# Fitting a nanobody to an acidic, partly greasy surface

Carboxylates are costly to bury without polar partners, while hydrophobic side chains favor being covered. This site on a DUF4258 domain-containing protein from Halobacteroidaceae set the two side by side, so a nanobody had to accommodate both.

Target sequence: MLLSEFMLNGKCFRVEGTTHALERMKEREVDEELVAAIVLSLDHKLLEYNNTGEEVAIIDQEHNLAIIIEVREFKAVVITVINKANIHIKDGTKLEEIA

Starting nanobody: QVQLVESGGGLVQPGGSLRLSCVASGFDDSDYYYYSMGWFRQAPGKEREGLSRIYSRSPSGTSYSDSVKGRFTISRDNAKNTVYLQMNSLKPEDTAVYYCARNAFRRGSKKAIEYWGQGTQVTVSS

Predicted starting complex, target first:
């Protein structure tokens, strides 16, 4: 499911959610636009993660959210949304804390 | 008092150009976690259509609807609290009232608040 679409450095970049992520957003009463805004906060870093095969955990302390994404072919796919602290970060997952 | 004020509308011939401006005033940025600014339009008897957006947390990020891609360009001047819409290659079907909108999350909120301007008329006609 498409959450947002925008141009970044002349490329059409998309933020998409898996069915699982959308269900988590509904269960946790998290606005899809807020999730997209959190992903967009990486800005140019989205290009750096493109096609790396890395999972990225985006931490928003203000909302107690962790957004897990993978970036491929100019798509940031939201894998899951966690509304509580104490996420155990797997080895190899990149951590991005946003202000 | 928060306010969005559009300007720059008018009458133009097909193929012409206009630049719309949206001045935002009264917004204290420290109150907001995130916002986007965008342009919408509504023709008589039609639903409001989103055209373009820019984002506070992605300075280079922009979005466009398919109906305006390649013809319209959104930009900003943060020093003037102003967002612009450069409209080129205008067509009669672009005739509408154009609105500036701000969608924002206050600090500590998970729900967006929408702010709208009063609109500016654009008429594309021979």
């Amino acid at each position: 499911m498409l959450l947002s679409e925008f141009m970044l450095n002349g490329k059409c970049f998309r933020v998409e959610g898996t069915t699982h992520a959308l269900e988590r957003m509904k269960e946790r009463e998290v606005d899809e636009e807020l999730v997209a805004a959190i992903v967009l906060s990486l800005d140019h870093k989205l290009l750096e993660y493109n096609n790396t095969g890395e999972e990225v955990a985006i931490i928003d302390q203000e909302h107690n959210l962790a957004i897990i994404i993978e970036v491929r072919e100019f798509k940031a796919v939201v894998i899951t949304v966690i509304n509580k602290a104490n996420i155990h970060i797997k080895d190899g997952t990149k951590l991005e804390e946003i202000a | 008092q928060v306010q969005l004020v559009e300007s720059g509308g008018g009458l133009v011939q097909p193929g012409g150009s206009l630049r719309l401006s949206c001045v935002a005033s009264g917004f204290d940025d420290s109150d907001y976690y995130y916002y986007s600014m965008g342009w919408f339009r509504q023709a008589p008897g039609k639903e409001r259509e989103g055209l373009s957006r820019i984002y506070s947390r992605s300075p280079s990020g922009t979005s466009y609807s398919d109906s305006v891609k390649g013809r319209f360009t959104i930009s900003r001047d943060n020093a003037k609290n102003t967002v612009y819409l450069q409209m080129n290659s205008l067509k009669p079907e672009d005739t509408a009232v154009y609105y500036c909108a701000r969608n924002a999350f206050r600090r500590g909120s998970k729900k967006a608040i929408e702010y709208w301007g009063q609109g500016t008329q654009v008429t594309v006609s021979s």

Numbering runs sequentially along each chain rather than following an antibody scheme. Initially, CDR1 lay against target L34, A37 and the stretch around D60. CDR2 met target M7, L40, S41 and D43, while CDR3 spanned target D31, E33, L34, E62 and H63.

All structures and substitution effects were inferred from computer predictions, not measured. Each candidate was built on, and compared with, the best design so far.

## The CDR2 and CDR3 contacts

The first candidate combined G61A and G108A, and the predicted effect was positive. Binder G61 had only grazed target M7 and L8, whereas alanine rested against target F6. Binder position 108 kept its backbone hydrogen bond to target E62. Added packing or stiffer loops may have helped, and both substitutions were carried forward.

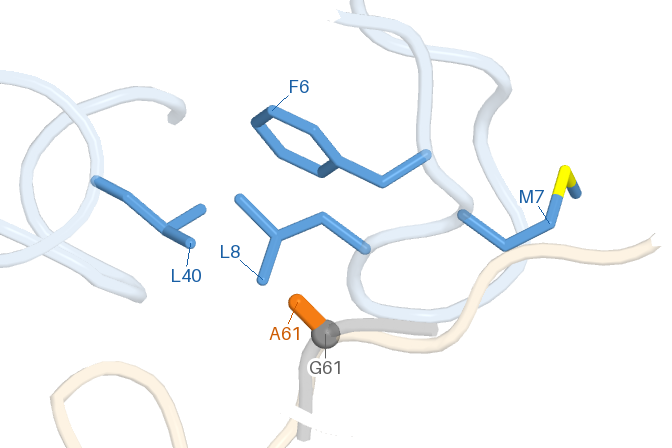
G61A beside target F6, M7, L8 and L40, with the old side chain gray, the new one orange and target residues blue. Each close-up shows one of several predicted models, with close polar atoms joined by dashes; a bond that most other predictions lack is treated as absent in the text.

S58N, T62W and K110T were disfavored by the calculation. Binder N58 lost serine's hydrogen bond to target D43, and W62 lost the backbone pairing with target M7. Binder T110 found backbone partners in target E29 and D31, but the nanobody shifted and its Y33 let go of target D60.

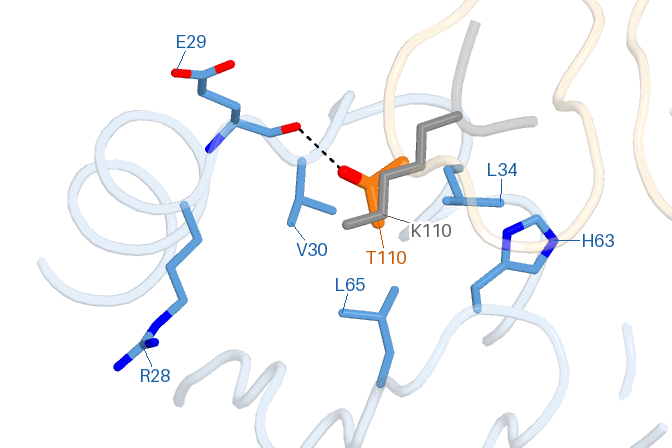
K110T among target E29, V30, L34, H63 and L65.

R57I with A108V was predicted to destabilize the complex severely. Binder R57 had lain against target S41 and hydrogen-bonded to the target's A99 backbone, which isoleucine's side chain cannot do. The variant could not be placed reliably, leaving each substitution's role uncertain.

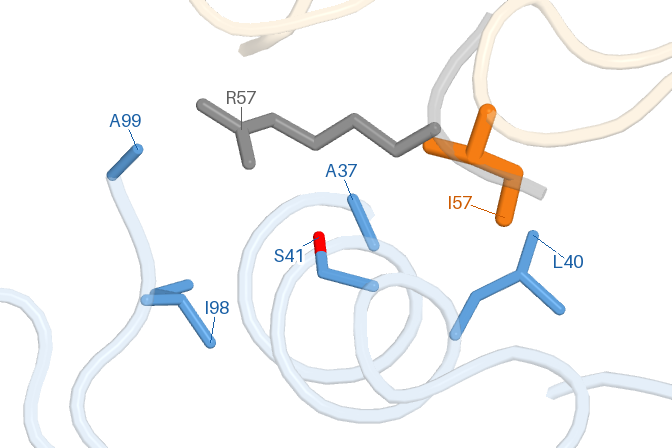
R57I laid onto the earlier design's pose, near target L40, S41 and A99.

For R57S and F105N, the predicted effect was strongly negative. These removed arginine's long reach and the ring covering target D31, E33 and L34. Lost coverage is a plausible cause, though no dependable binding geometry emerged.

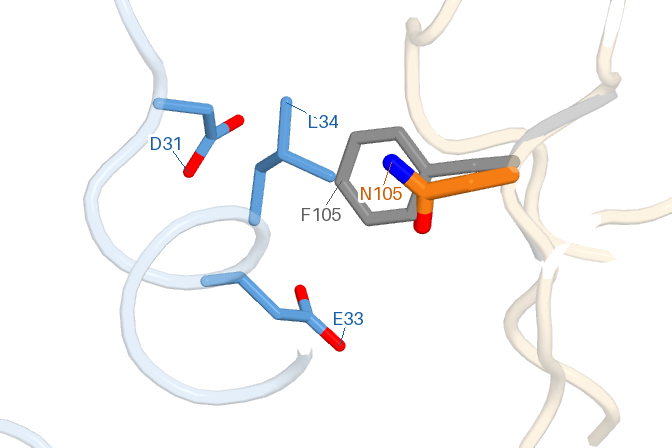
F105N superimposed on the earlier design's pose, beside target D31, E33 and L34.

The calculation heavily disfavored P59E with R107N. Asparagine could not preserve binder R107's salt bridge to target E62, and glutamate replaced a rigid proline near target D43. More negative charge may suit this acidic surface poorly, but the modelled arrangement was too uncertain to tell.

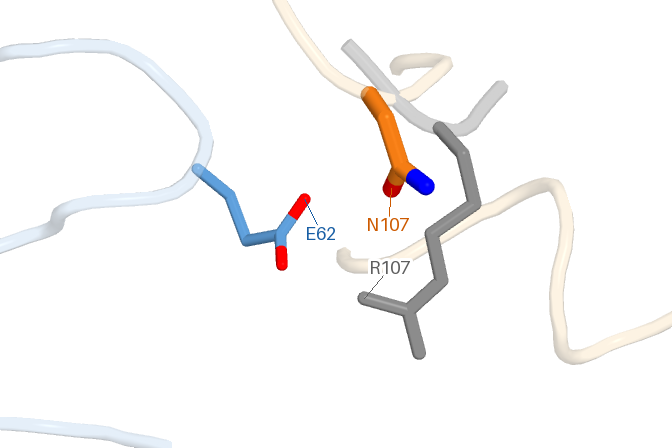
R107N and target E62.

## Around target L34 and H63

N103S and F105H had a large negative predicted effect. Binder S103 still hydrogen-bonded to target E33, and H105 stayed against target E33 and L34 while bonding to D31. Some packing on target D43 and H63 disappeared, but these modest changes did not explain so large a decline.

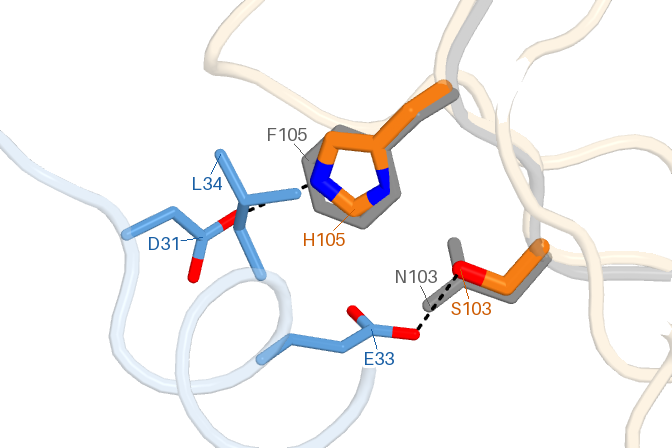
F105H and N103S with target D31, E33 and L34.

Together, Y33I, F105Y and K110D were predicted to destabilize the complex. Binder I33 retained only target E62 from tyrosine's broad footprint, although binder Y34 took over the hydrogen bond to target D60. Binder Y105 added bonds to target D31 and the L34 backbone. Binder D110 largely lost lysine's contact with target L34 and H63, and may have been repelled by nearby target E29 and D31.

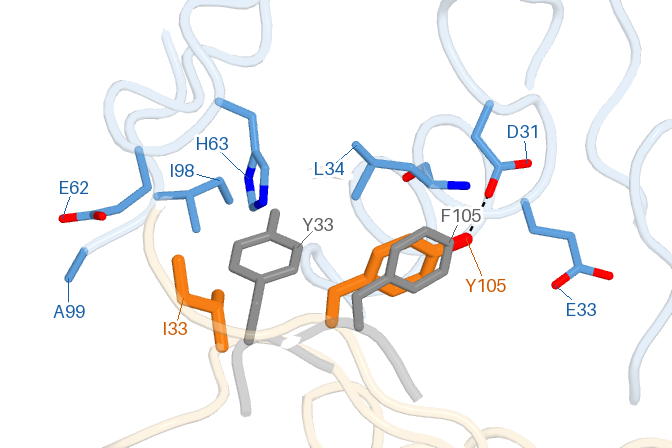
Y33I and F105Y near target D31, E33, L34, E62 and H63.

R53G plus S109A was strongly disfavored by the calculation. Binder R53 had scarcely reached target E33, and S109 had bonded to target H63 through its backbone, which alanine retains. Those contacts offered little explanation, and the new placement was unreliable.

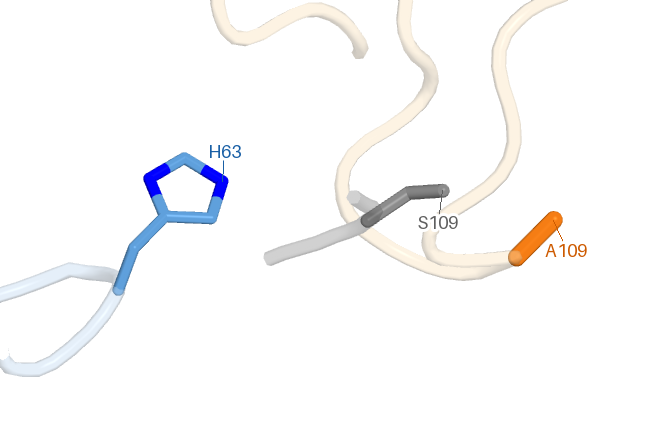
S109A overlaid on the earlier design's pose, next to target H63.

The predicted effect of Y34F, S58N and N103R was negative. Binder F34 spread from target A37 onto neighbors including L34 and I38, N58 kept a hydrogen bond to target D43, and R103 formed salt bridges with target D31 and E33. However, binder Y33 left target L34 and D60 for A99. Phenylalanine has no hydroxyl to replace the bond to that aspartate, a loss that may have outweighed the gains.

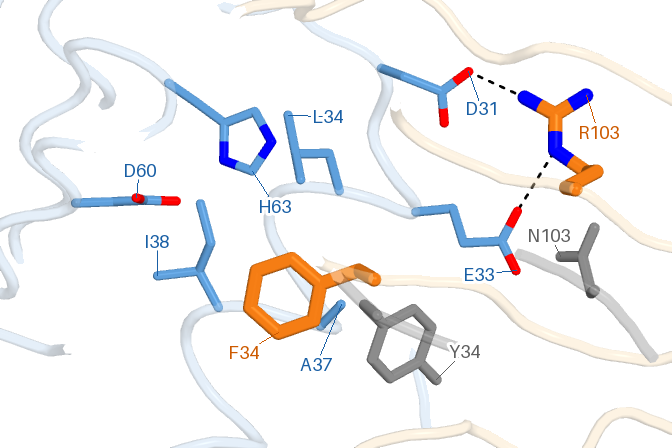
Y34F and N103R among target D31, E33, L34, A37, I38 and D60.

Y33S and K110N were predicted to stabilize the complex. Both new side chains hydrogen-bonded to target H63, and N110 preserved lysine's contact with target L34. With the neighboring ring gone, binder Y34 settled against target L34 and I38 and inherited the bond to D60. The same rearrangement had accompanied Y33I, so the neutral polar partners for the histidine may have made the difference. Both substitutions were kept.

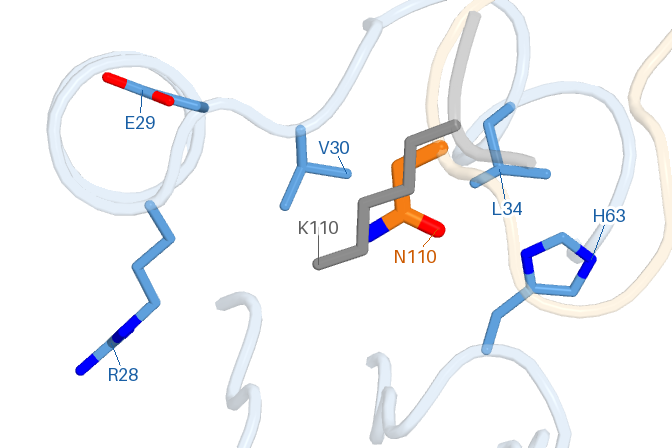
K110N beside target E29, V30, L34 and H63.

## Along the helix, from target D31 to D43

F105Y with A112P left the prediction essentially unchanged. Tyrosine kept phenylalanine's packing and added hydrogen bonds to target D31 and the L34 backbone, perhaps only repaying the cost of taking its hydroxyl out of water. Proline, like alanine, merely brushed target D31. Neither was adopted here.

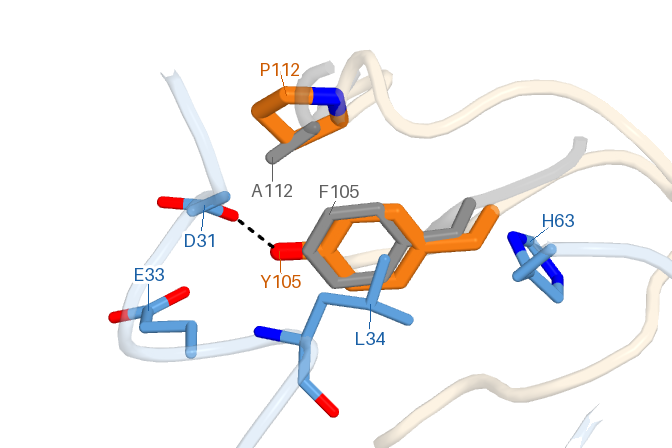
F105Y and A112P near target D31, E33, L34 and H63.

R57V and A108K produced a sharply negative predicted effect. Valine touched target L40 and S41 but lost arginine's bond to the target's A99 backbone, and binder S58 disengaged from target L40. Binder K108 restored a backbone bond to target E62 that alanine had by then lost, apparently too little to compensate.

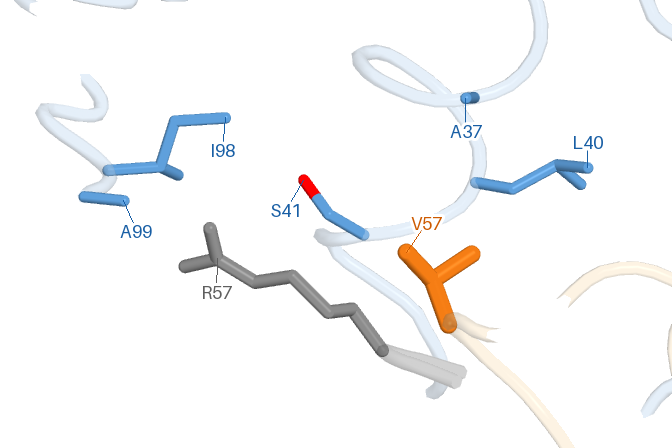
R57V with target A37, L40, S41, I98 and A99.

The calculation favored N103S, A108G and A112P. The shorter serine kept the hydrogen bond to target E33, proline now rested against target D31, and glycine, like alanine, only skirted target E62 and H63. The loop may have fitted better as a whole, but no single substitution could be credited. All were carried forward, returning binder position 108 to its original glycine.

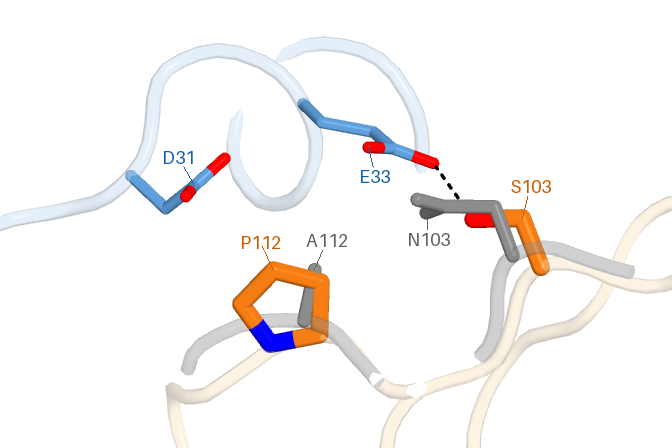
N103S and A112P beside target D31 and E33.

S60T with R106K was about neutral in the calculation. Binder position 60 traded a hydrogen bond with target D43 for one with target N9, while lysine stayed as peripheral to target H63 as arginine had been. The best design so far was retained.

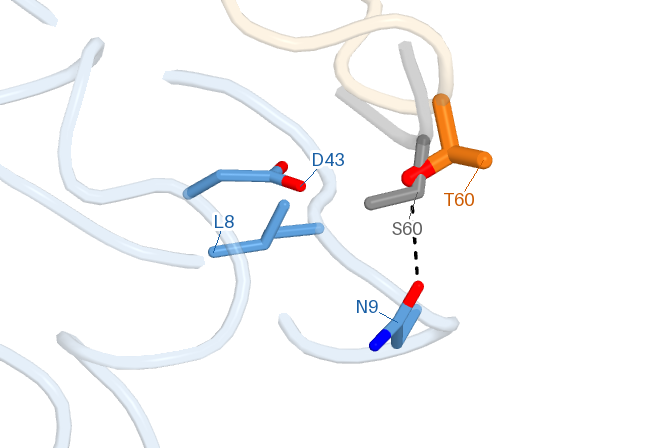
S60T near target L8, N9 and D43.

S33L, Y34V and R57I were predicted to destabilize the complex greatly. Aliphatic groups replaced the side chains that had hydrogen-bonded to target H63, D60 and A99, respectively. Losing those anchors could explain the result, although there was no trustworthy structure to inspect.

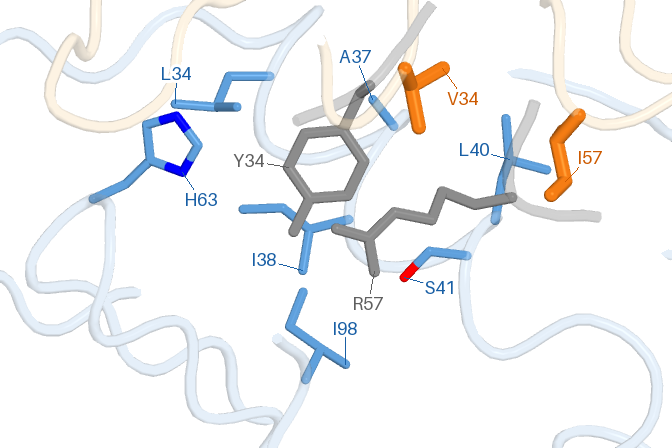
Y34V and R57I with target L34, A37, I38, L40 and S41.

S103K and F105I made little predicted difference. Isoleucine still covered target E33 and L34, though no longer D31. Lysine leaned on target E33 without serine's hydrogen bond, and binder R53 gained a salt bridge to that glutamate. Lost bonds to target D43 and H63 may have offset this gain, and the pair was not kept.

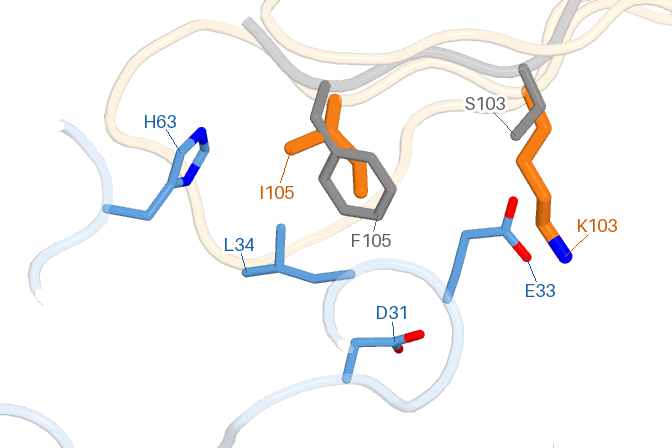
F105I and S103K beside target D31, E33, L34 and H63.

## The whole interface

The best design overall carried Y33S, G61A, N103S, K110N and A112P. The calculation strongly favored it over the starting nanobody, with moderate confidence in the predicted interface.

Final nanobody: QVQLVESGGGLVQPGGSLRLSCVASGFDDSDYSYYSMGWFRQAPGKEREGLSRIYSRSPSATSYSDSVKGRFTISRDNAKNTVYLQMNSLKPEDTAVYYCARSAFRRGSNKPIEYWGQGTQVTVSS

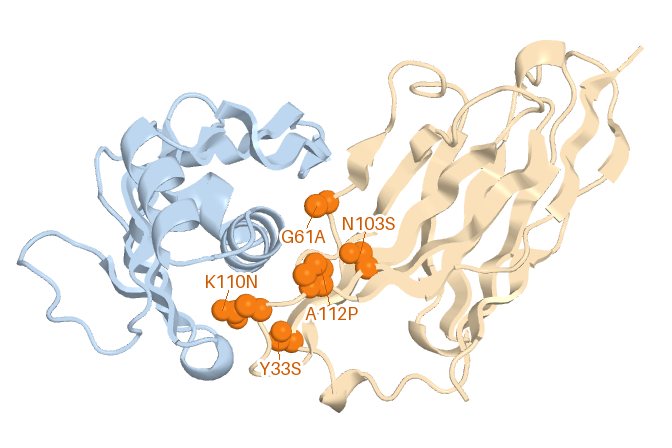
The final complex, with the target pale blue, the binder pale orange and side chains that differ from the start as orange spheres.

The predictions favored covering the target's helix while supplying polar partners around it. Tyrosine at binder position 34 did both, lying on target L34, A37 and I38 and bonding to D60. Small, neutral polar residues at binder positions 33 and 110 suited target H63. Binder position 105 appeared to prefer a sizeable hydrophobic side chain: phenylalanine served, tyrosine and isoleucine appeared in neutral candidates, and histidine and asparagine only in strongly disfavored ones. Compact binder residues A61, S103 and P112 met target F6, E33 and D31.

The predictions also favored keeping binder R57 for the target's A99 backbone, R107 for target E62, S58 for target D43 and T62 for backbone pairing with target M7. Every candidate that replaced R57 fared far worse, although each carried other substitutions too. On similarly combined evidence, the changes to avoid were removing these arginines, adding acidic residues near the target's carboxylates, and gaining contacts at the price of the hydrogen bond to target D60.